The target is the bacterial N-6 adenine-specific DNA methylase YitW: MNKKDQIIEEIRKIYDPELPVNIYELGLIYDVTVENDNFAKIKMTLTTPNCPVAESLPKEVKEGAMQVEGIEDVDLELVWDPPWNKDMMSEAAKLELNL

The starting binder is a nanobody: EVQLVESGGGVVQPGGSLRLSCAASGFTISNYYLYWYRQAAGIERELIARILDERYIHYVDSVKGRFTISRDNSENTMYLQMNSLRAEDTGLYYCAAALDSYLTSLKDAYWGQGTLVTVSS

Here is the predicted structure of the unmutated complex.
Amino acid sequence: MNKKDQIIEEIRKIYDPELPVNIYELGLIYDVTVENDNFAKIKMTLTTPNCPVAESLPKEVKEGAMQVEGIEDVDLELVWDPPWNKDMMSEAAKLELNL
Amino acid sequence: EVQLVESGGGVVQPGGSLRLSCAASGFTISNYYLYWYRQAAGIERELIARILDERYIHYVDSVKGRFTISRDNSENTMYLQMNSLRAEDTGLYYCAAALDSYLTSLKDAYWGQGTLVTVSS
């Protein structure tokens, strides 16, 4: 499993505090790239700009990515464009939430 | 005013042990991710261990089982216990500290001056 996939697996362990769905299945991760085999870049969003976990959830994502063997540093960017919407969830997540 | 100062380096035979210290001044380490890097002659610095908090300690494969990173927030100091030392562990050992925030990275880190470890018979 390459480092990008390993980062995604760490992110799948992280849940939104208000929804019983991990944040990857929720569609909060817009991009994951690994440069030079040791530097991860992650673009992510939150379900709303006024989310009460605006500090802690991105920190959990960064810390999770840093657990991947060989990842020395992570550049995490919290982005708001495009704004998140429920159609960004995976089909499994939609079923879990009865949507 | 901010400083990280490494100490504990020296000359040791293969199979020996050293304990490195990284003492911080001008800030408190409690809100920082802490790192040990080493640099052998002619090679770029390489990460060898880091500690985010007690749940998140990471080592590169070449030092796993031989090196132990720890932190003591009350002494404002990080440590690296190095056991079963090998010739390839020879190098300048640096500590680094970066604020525990998603907004920062190693580009914003404080760095020490390094302490030399020489493993030779």

The site on the target combines a helical face (A54, E55, P58, K59, K62, E63, M66, Q67), a loop (E69, I71, E72) and a strand (D73, V74, L76, L78), mixing charged groups with hydrophobic patches. Numbering runs sequentially along each chain and follows no antibody scheme. All structures and outcomes here come from a structural model, so they are plausible predictions that remain unverified. Each round is compared with the parent sequence, the best design up to that point.

## Round 1: Positions 33, 101 and 104

Q: Binder Y33 hydrogen-bonds to target E63, while S101 and T104 make backbone hydrogen bonds with target K62. What follows from Y to H at position 33, S to R at position 101 and T to D at position 104?

A: The modelled interface deteriorates sharply, leaving no reliable pose. New charges near target K62 may disturb its hydrogen bonds, though any of the mutations could be responsible.

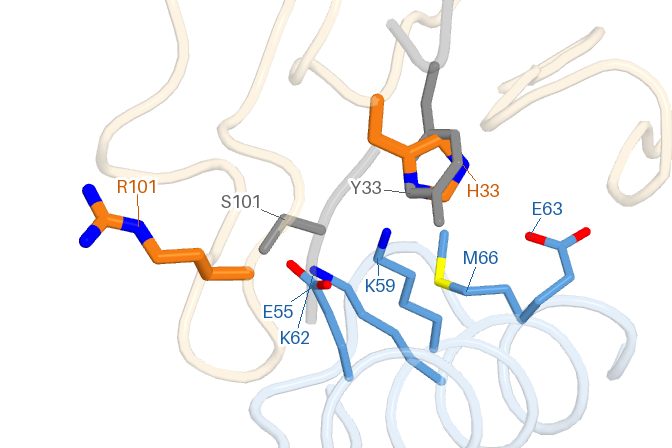
Y to H at position 33 and S to R at position 101, with old side chains gray, new ones orange and target residues, including K62 and E63, blue. In every panel, a dashed line is a polar contact in that particular model; the discussion ignores those that don't recur across predictions.

## Round 2: Positions 58 and 100

Q: Binder H58 rests against target E69, and D100 forms a salt bridge with target K59. How do H to N at position 58 and D to S at position 100 fare?

A: They come out far ahead in the prediction, giving a new parent sequence. N58 hydrogen-bonds to target Q67, and S100 only grazes target K59, which now meets binder Y33. Binder D53 ends up near the like-charged target E63. The new contacts may outweigh that repulsion and the lost salt bridge, but neither mutation can be credited alone.

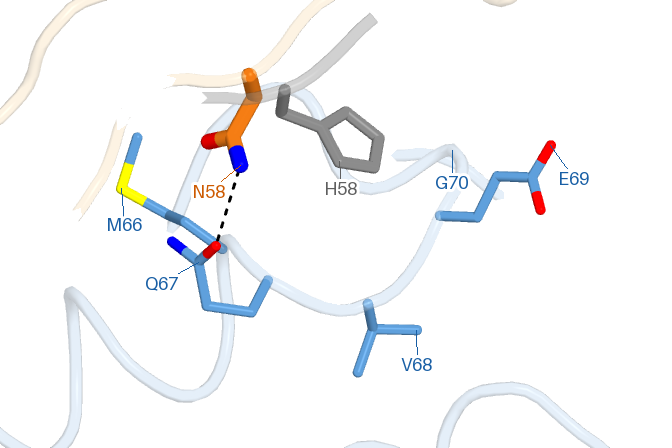
H to N at position 58, beside target Q67 and E69.

## Round 3: Positions 52 and 107

Q: Binder L52, in CDR2, lies against target E63 and M66, and K107 brushes target D73. What about L to W at position 52 with K to R at position 107?

A: The pair is computed to be highly unfavorable, and the binder cannot be placed with confidence. Tryptophan is probably too bulky for the space against the helix.

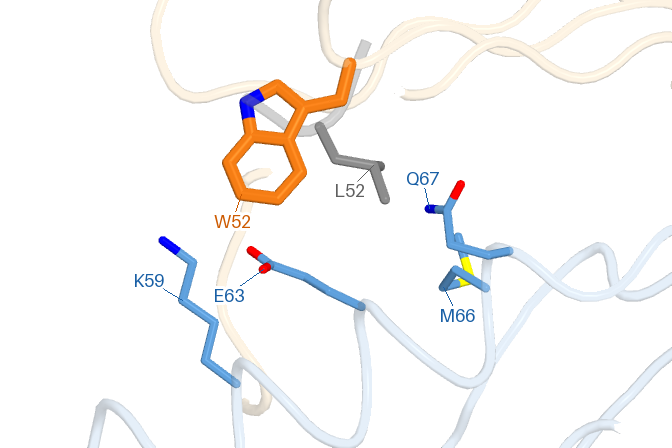
L to W at position 52, near target E63 and M66.

## Round 4: Positions 56 and 100

Q: Binder Y56 leans on target E63 and Q67, and S100 grazes target K59. What comes of Y to F at position 56 and S to G at position 100?

A: The variant falls far behind in the prediction, with no settled pose. The tyrosine hydroxyl may matter on this polar surface, but the contacts do not explain so large a loss.

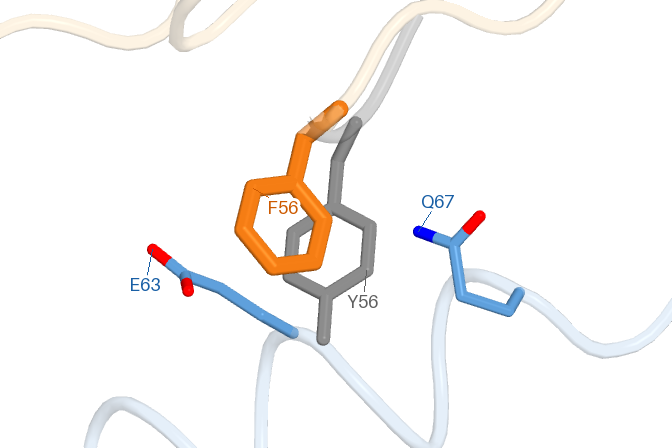
Y to F at position 56, overlaid on the parent pose near target E63 and Q67.

## Round 5: Positions 50 and 58

Q: Binder R50 covers target M66 and hydrogen-bonds to the backbone of M66, I71 and E72, while N58 bonds to target Q67. What do R to I at position 50 and N to L at position 58 do?

A: The modelled interface deteriorates badly, and no dependable pose remains. Neither hydrocarbon side chain can donate a hydrogen bond, which is the likely cost.

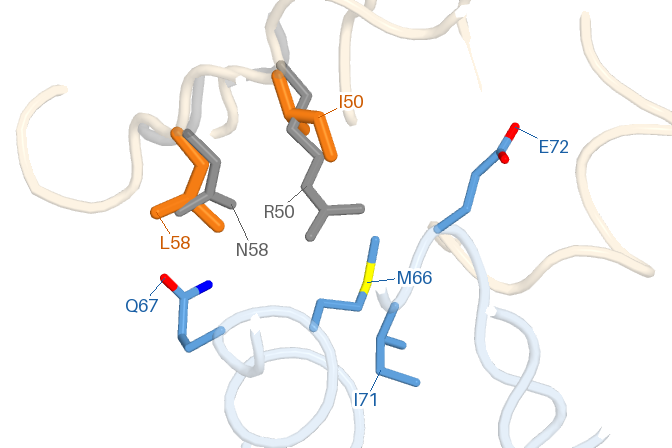
R to I at position 50 and N to L at position 58, overlaid near target M66, Q67, I71 and E72.

## Round 6: Positions 100 and 104

Q: Binder S100 skims target K59, and T104 has a backbone hydrogen bond with target K62. Where do S to N at position 100 and T to S at position 104 lead?

A: The prediction is about level, so the parent sequence stays. N100 settles against target K59 and S104 keeps the backbone bond, but binder Y33 and L52 lose their packing with target K59 and E63, respectively. Gains and losses appear to cancel.

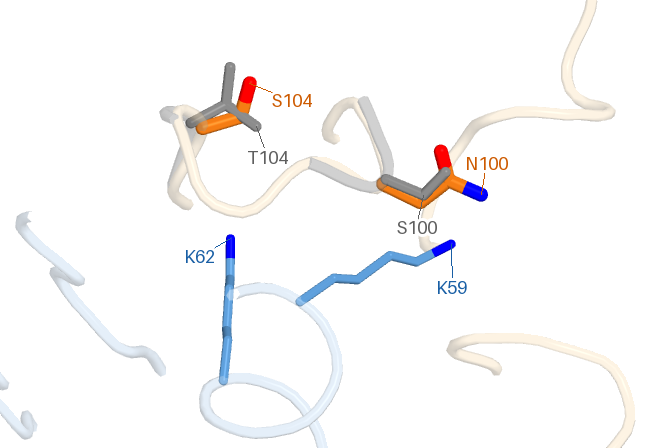
S to N at position 100 and T to S at position 104, with target K59 and K62.

## Round 7: Positions 52 and 101

Q: Binder L52 contacts target E63 and M66, and the S101 backbone bonds to target K62. How does the design respond to L to H at position 52 and S to A at position 101?

A: It comes out far behind in the prediction, its placement uncertain. Polar histidine may suit the target's methionine poorly, or the serine hydroxyl may help shape CDR3.

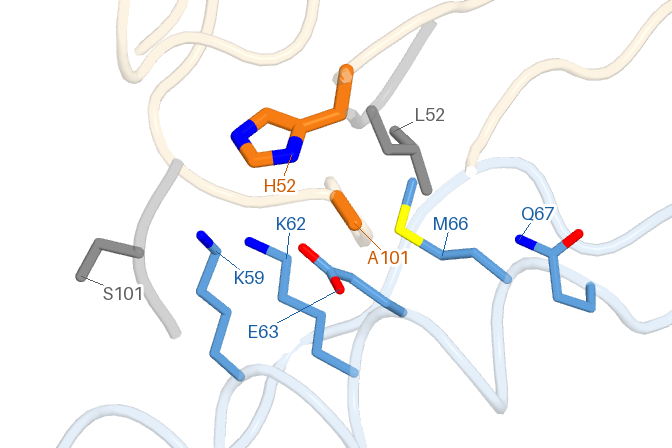
L to H at position 52 and S to A at position 101, overlaid near target K62, E63 and M66.

## Round 8: Positions 35, 102 and 106

Q: Binder Y35 brushes target M66, Y102 nestles among target E55, P58, L76 and L78, and L106 meets target D73 through packing and a backbone bond. What happens with Y to R at position 35, Y to H at position 102 and L to F at position 106?

A: This set is computed to be very unfavorable and yields no trustworthy pose. One possible cause is that histidine covers the hydrophobic patch less well than tyrosine.

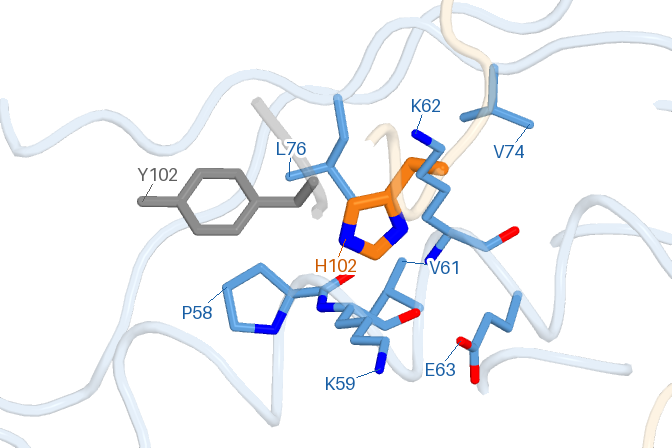
Y to H at position 102, overlaid near target P58, K62 and L76.

## Round 9: Positions 52 and 56

Q: Binder L52 and Y56 together cover target E63, M66 and Q67. What is the effect of L to V at position 52 and Y to V at position 56?

A: The modelled interface deteriorates severely, with no clear pose. The shorter valines probably cannot reach the helix.

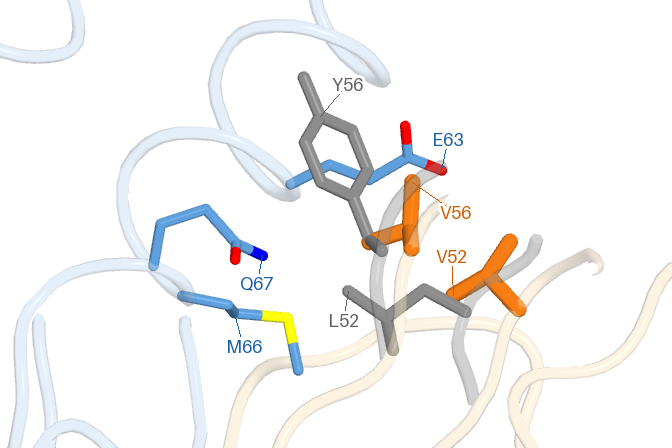
L to V at position 52 and Y to V at position 56, overlaid near target E63, M66 and Q67.

## Round 10: Positions 50, 102 and 106

Q: Binder R50 bonds to the target backbone, Y102 sits on the patch around target L76, and L106 touches target D73. What about R to M at position 50, Y to W at position 102 and L to K at position 106?

A: The prediction puts this variant far behind and cannot place it reliably. Methionine lacks arginine's hydrogen-bond donors, and tryptophan may crowd the patch.

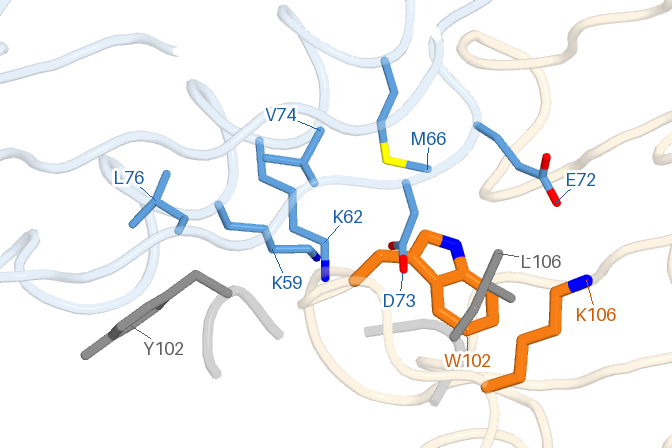
Y to W at position 102 and L to K at position 106, overlaid near target K62, D73 and L76.

## Round 11: The same three positions

Q: With those same parent contacts, how do R to Y at position 50, Y to R at position 102 and L to Y at position 106 compare?

A: They too are computed to be strongly unfavorable, without a credible pose. Tyrosine is unlikely to reproduce arginine's backbone bonds, and R102 would bring charge to a largely hydrophobic patch.

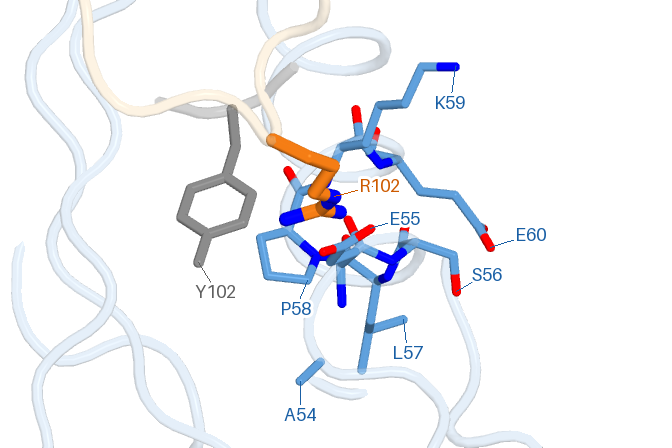
Y to R at position 102, overlaid near target E55 and P58.

## Round 12: Positions 31, 53 and 100

Q: Binder N31 has no consistent target contact, D53 lies near target E63, and S100 grazes target K59. What results from N to D at position 31, D to N at position 53 and S to G at position 100?

A: The modelled interface improves, and this becomes the parent sequence. N53 hydrogen-bonds to target E63, plausibly turning repulsion into attraction. The G100 backbone bonds to target K59, L106 gains contact with target E72, and D31 stays out of the interface. Credit cannot be divided, though glycine's acceptance here points toward F56 as the trouble in round 4.

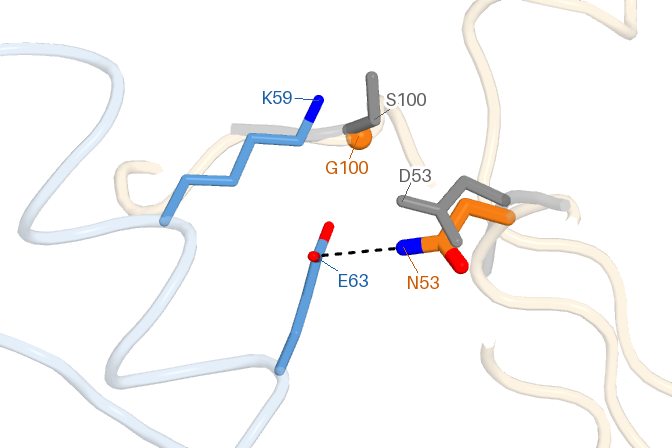
D to N at position 53 and S to G at position 100, with target K59 and E63.

## Round 13: Positions 53, 98 and 101

Q: Binder N53 bonds to target E63, A98 has no lasting contact, and the S101 backbone bonds to target K62. What follows from N to S at position 53, A to R at position 98 and S to T at position 101?

A: The variant comes out far behind in the prediction. Both hydrogen bonds vanish, although the Y102 backbone picks up target K62. R98 forms a salt bridge with target D73 but sits near the positive K62, and binder Y37 and L47 lose their packing against target E72. The salt bridge apparently cannot repay these costs.

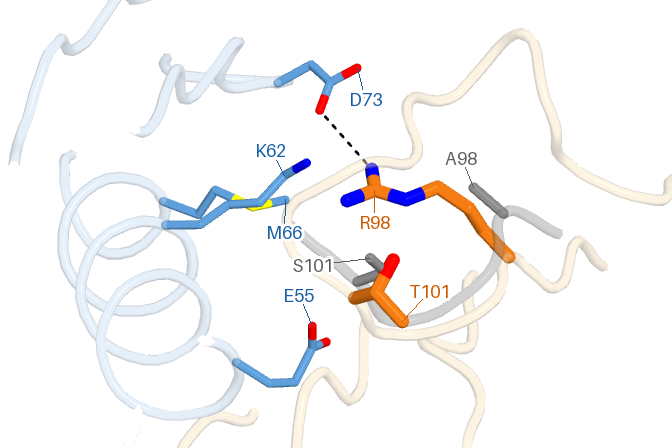
A to R at position 98 and S to T at position 101, near target K62 and D73.

## Round 14: Positions 58, 101 and 102

Q: Binder N58 bonds to target Q67, S101 to target K62, and Y102 covers the patch around target L76. How do N to L at position 58, S to W at position 101 and Y to H at position 102 fare?

A: The modelled interface deteriorates greatly, and the pose is uncertain. Leucine cannot keep the amide's hydrogen bond, and both CDR3 mutations may spoil the loop's fit.

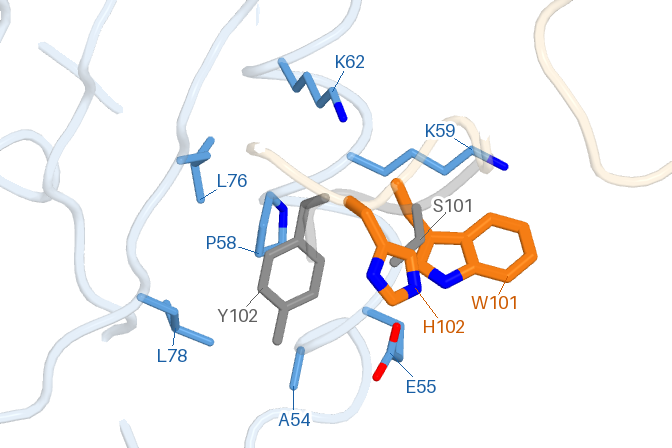
S to W at position 101 and Y to H at position 102, overlaid near target P58, K62 and L76.

## Round 15: Positions 50 and 102

Q: Binder R50 holds the backbone of target M66, I71 and E72, while Y102 spans the target's helix and strand. What about R to N at position 50 with Y to H at position 102?

A: The pair is computed to be very unfavorable, with no convincing pose. Both replacements are shorter and may fall short of their partners.

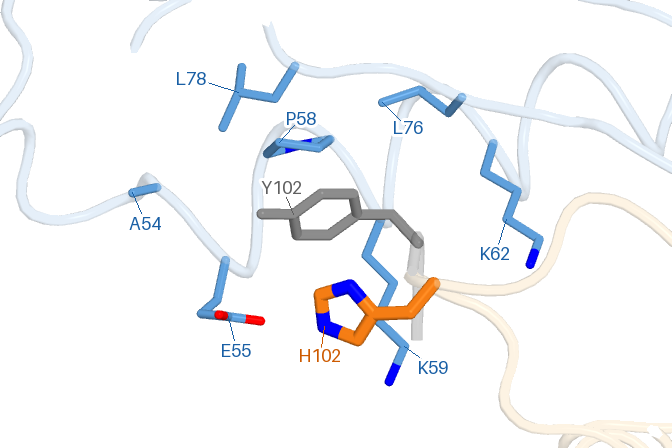
Y to H at position 102, overlaid near target E55, P58, L76 and L78.

## Round 16: Positions 101 and 105

Q: Binder S101 bonds to target K62, and S105 lightly contacts target K62, D73 and V74. What do S to W at position 101 and S to H at position 105 bring?

A: The design drops far behind in the prediction and has no reliable placement. Rings probably need more room than this part of CDR3 offers.

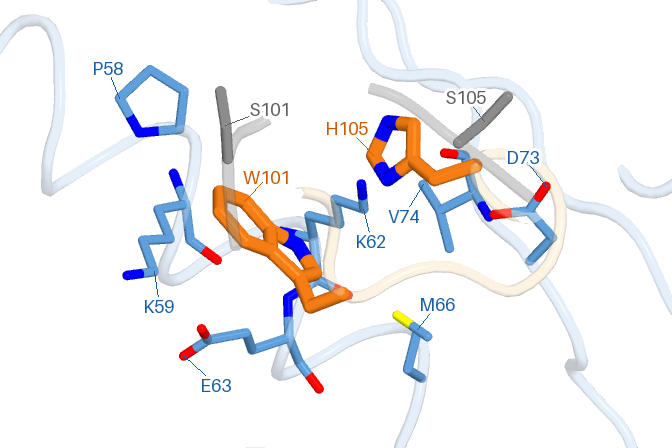
S to W at position 101 and S to H at position 105, overlaid near target K62, D73 and V74.

## Round 17: Positions 58, 101 and 104

Q: Binder N58 bonds to target Q67, and the S101 and T104 backbones share target K62. Where do N to T at position 58, S to G at position 101 and T to D at position 104 lead?

A: The modelled interface deteriorates steeply, leaving the pose unresolved. Threonine may miss target Q67, and the other mutations may reshape CDR3. As in round 1, an acid near target K62 does not rescue the combination.

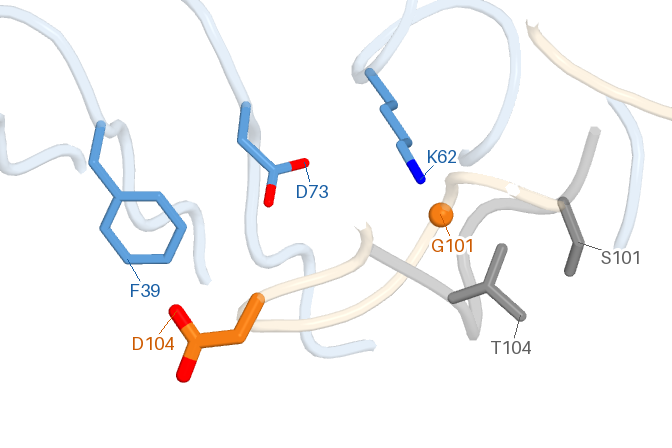
S to G at position 101 and T to D at position 104, overlaid near target K62 and D73.

## Round 18: Positions 52 and 102

Q: Binder L52 lies on target E63 and M66, and Y102 on target E55, P58, L76 and L78. What comes of L to M at position 52 and Y to Q at position 102?

A: They are computed to be highly unfavorable, and no firm pose emerges. Losing the aromatic ring seems the likelier cause, though methionine is not tested alone.

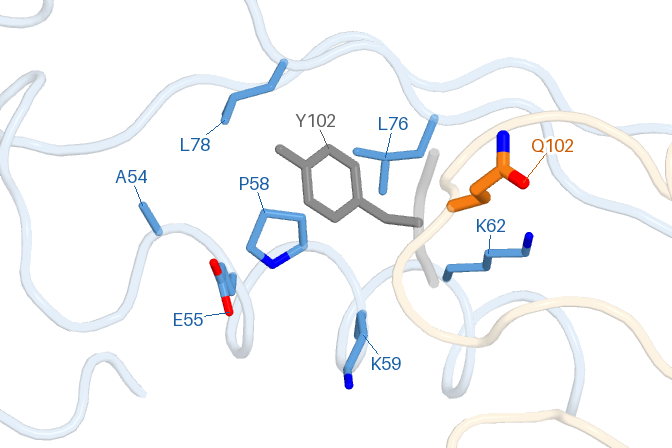
Y to Q at position 102, near target P58, L76 and L78.

## What the target wants

The best design in the prediction comes from round 12: EVQLVESGGGVVQPGGSLRLSCAASGFTISDYYLYWYRQAAGIERELIARILNERYINYVDSVKGRFTISRDNSENTMYLQMNSLRAEDTGLYYCAAALGSYLTSLKDAYWGQGTLVTVSS

It carries D31, N53, N58 and G100, and its confidently modelled interface comes out far ahead of the start.

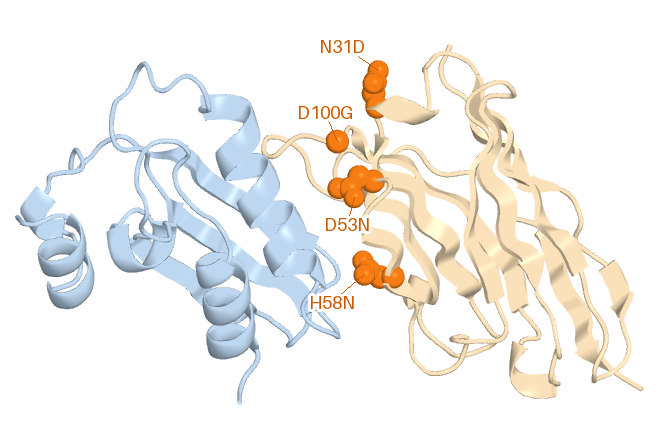
The final complex, with the target pale blue, the binder pale orange and side chains that differ from the start as orange spheres.

In and around CDR2, the predictions favor arginine at position 50 to bond with the target backbone, leucine at 52 against target M66, and tyrosines at 33 and 56 on the helix. Neutral amides at 53 and 58 suit target E63 and Q67, while framework Y37 and L47 support target E72.

In CDR3, they favor a small, uncharged residue at 100, serine at 101 and threonine or serine at 104, which present backbone to target K59 and K62. Tyrosine at 102 covers target P58, L76 and L78, and leucine at 106 lies against target E72 and D73.

Because the mutations come in groups, each preference is an inference. Taken together, the predictions argue against replacing binder R50, L52 or Y102, adding bulk at position 101, or placing an acid beside target E63. They also give little reason to pursue a salt bridge at the expense of hydrogen bonds and close packing.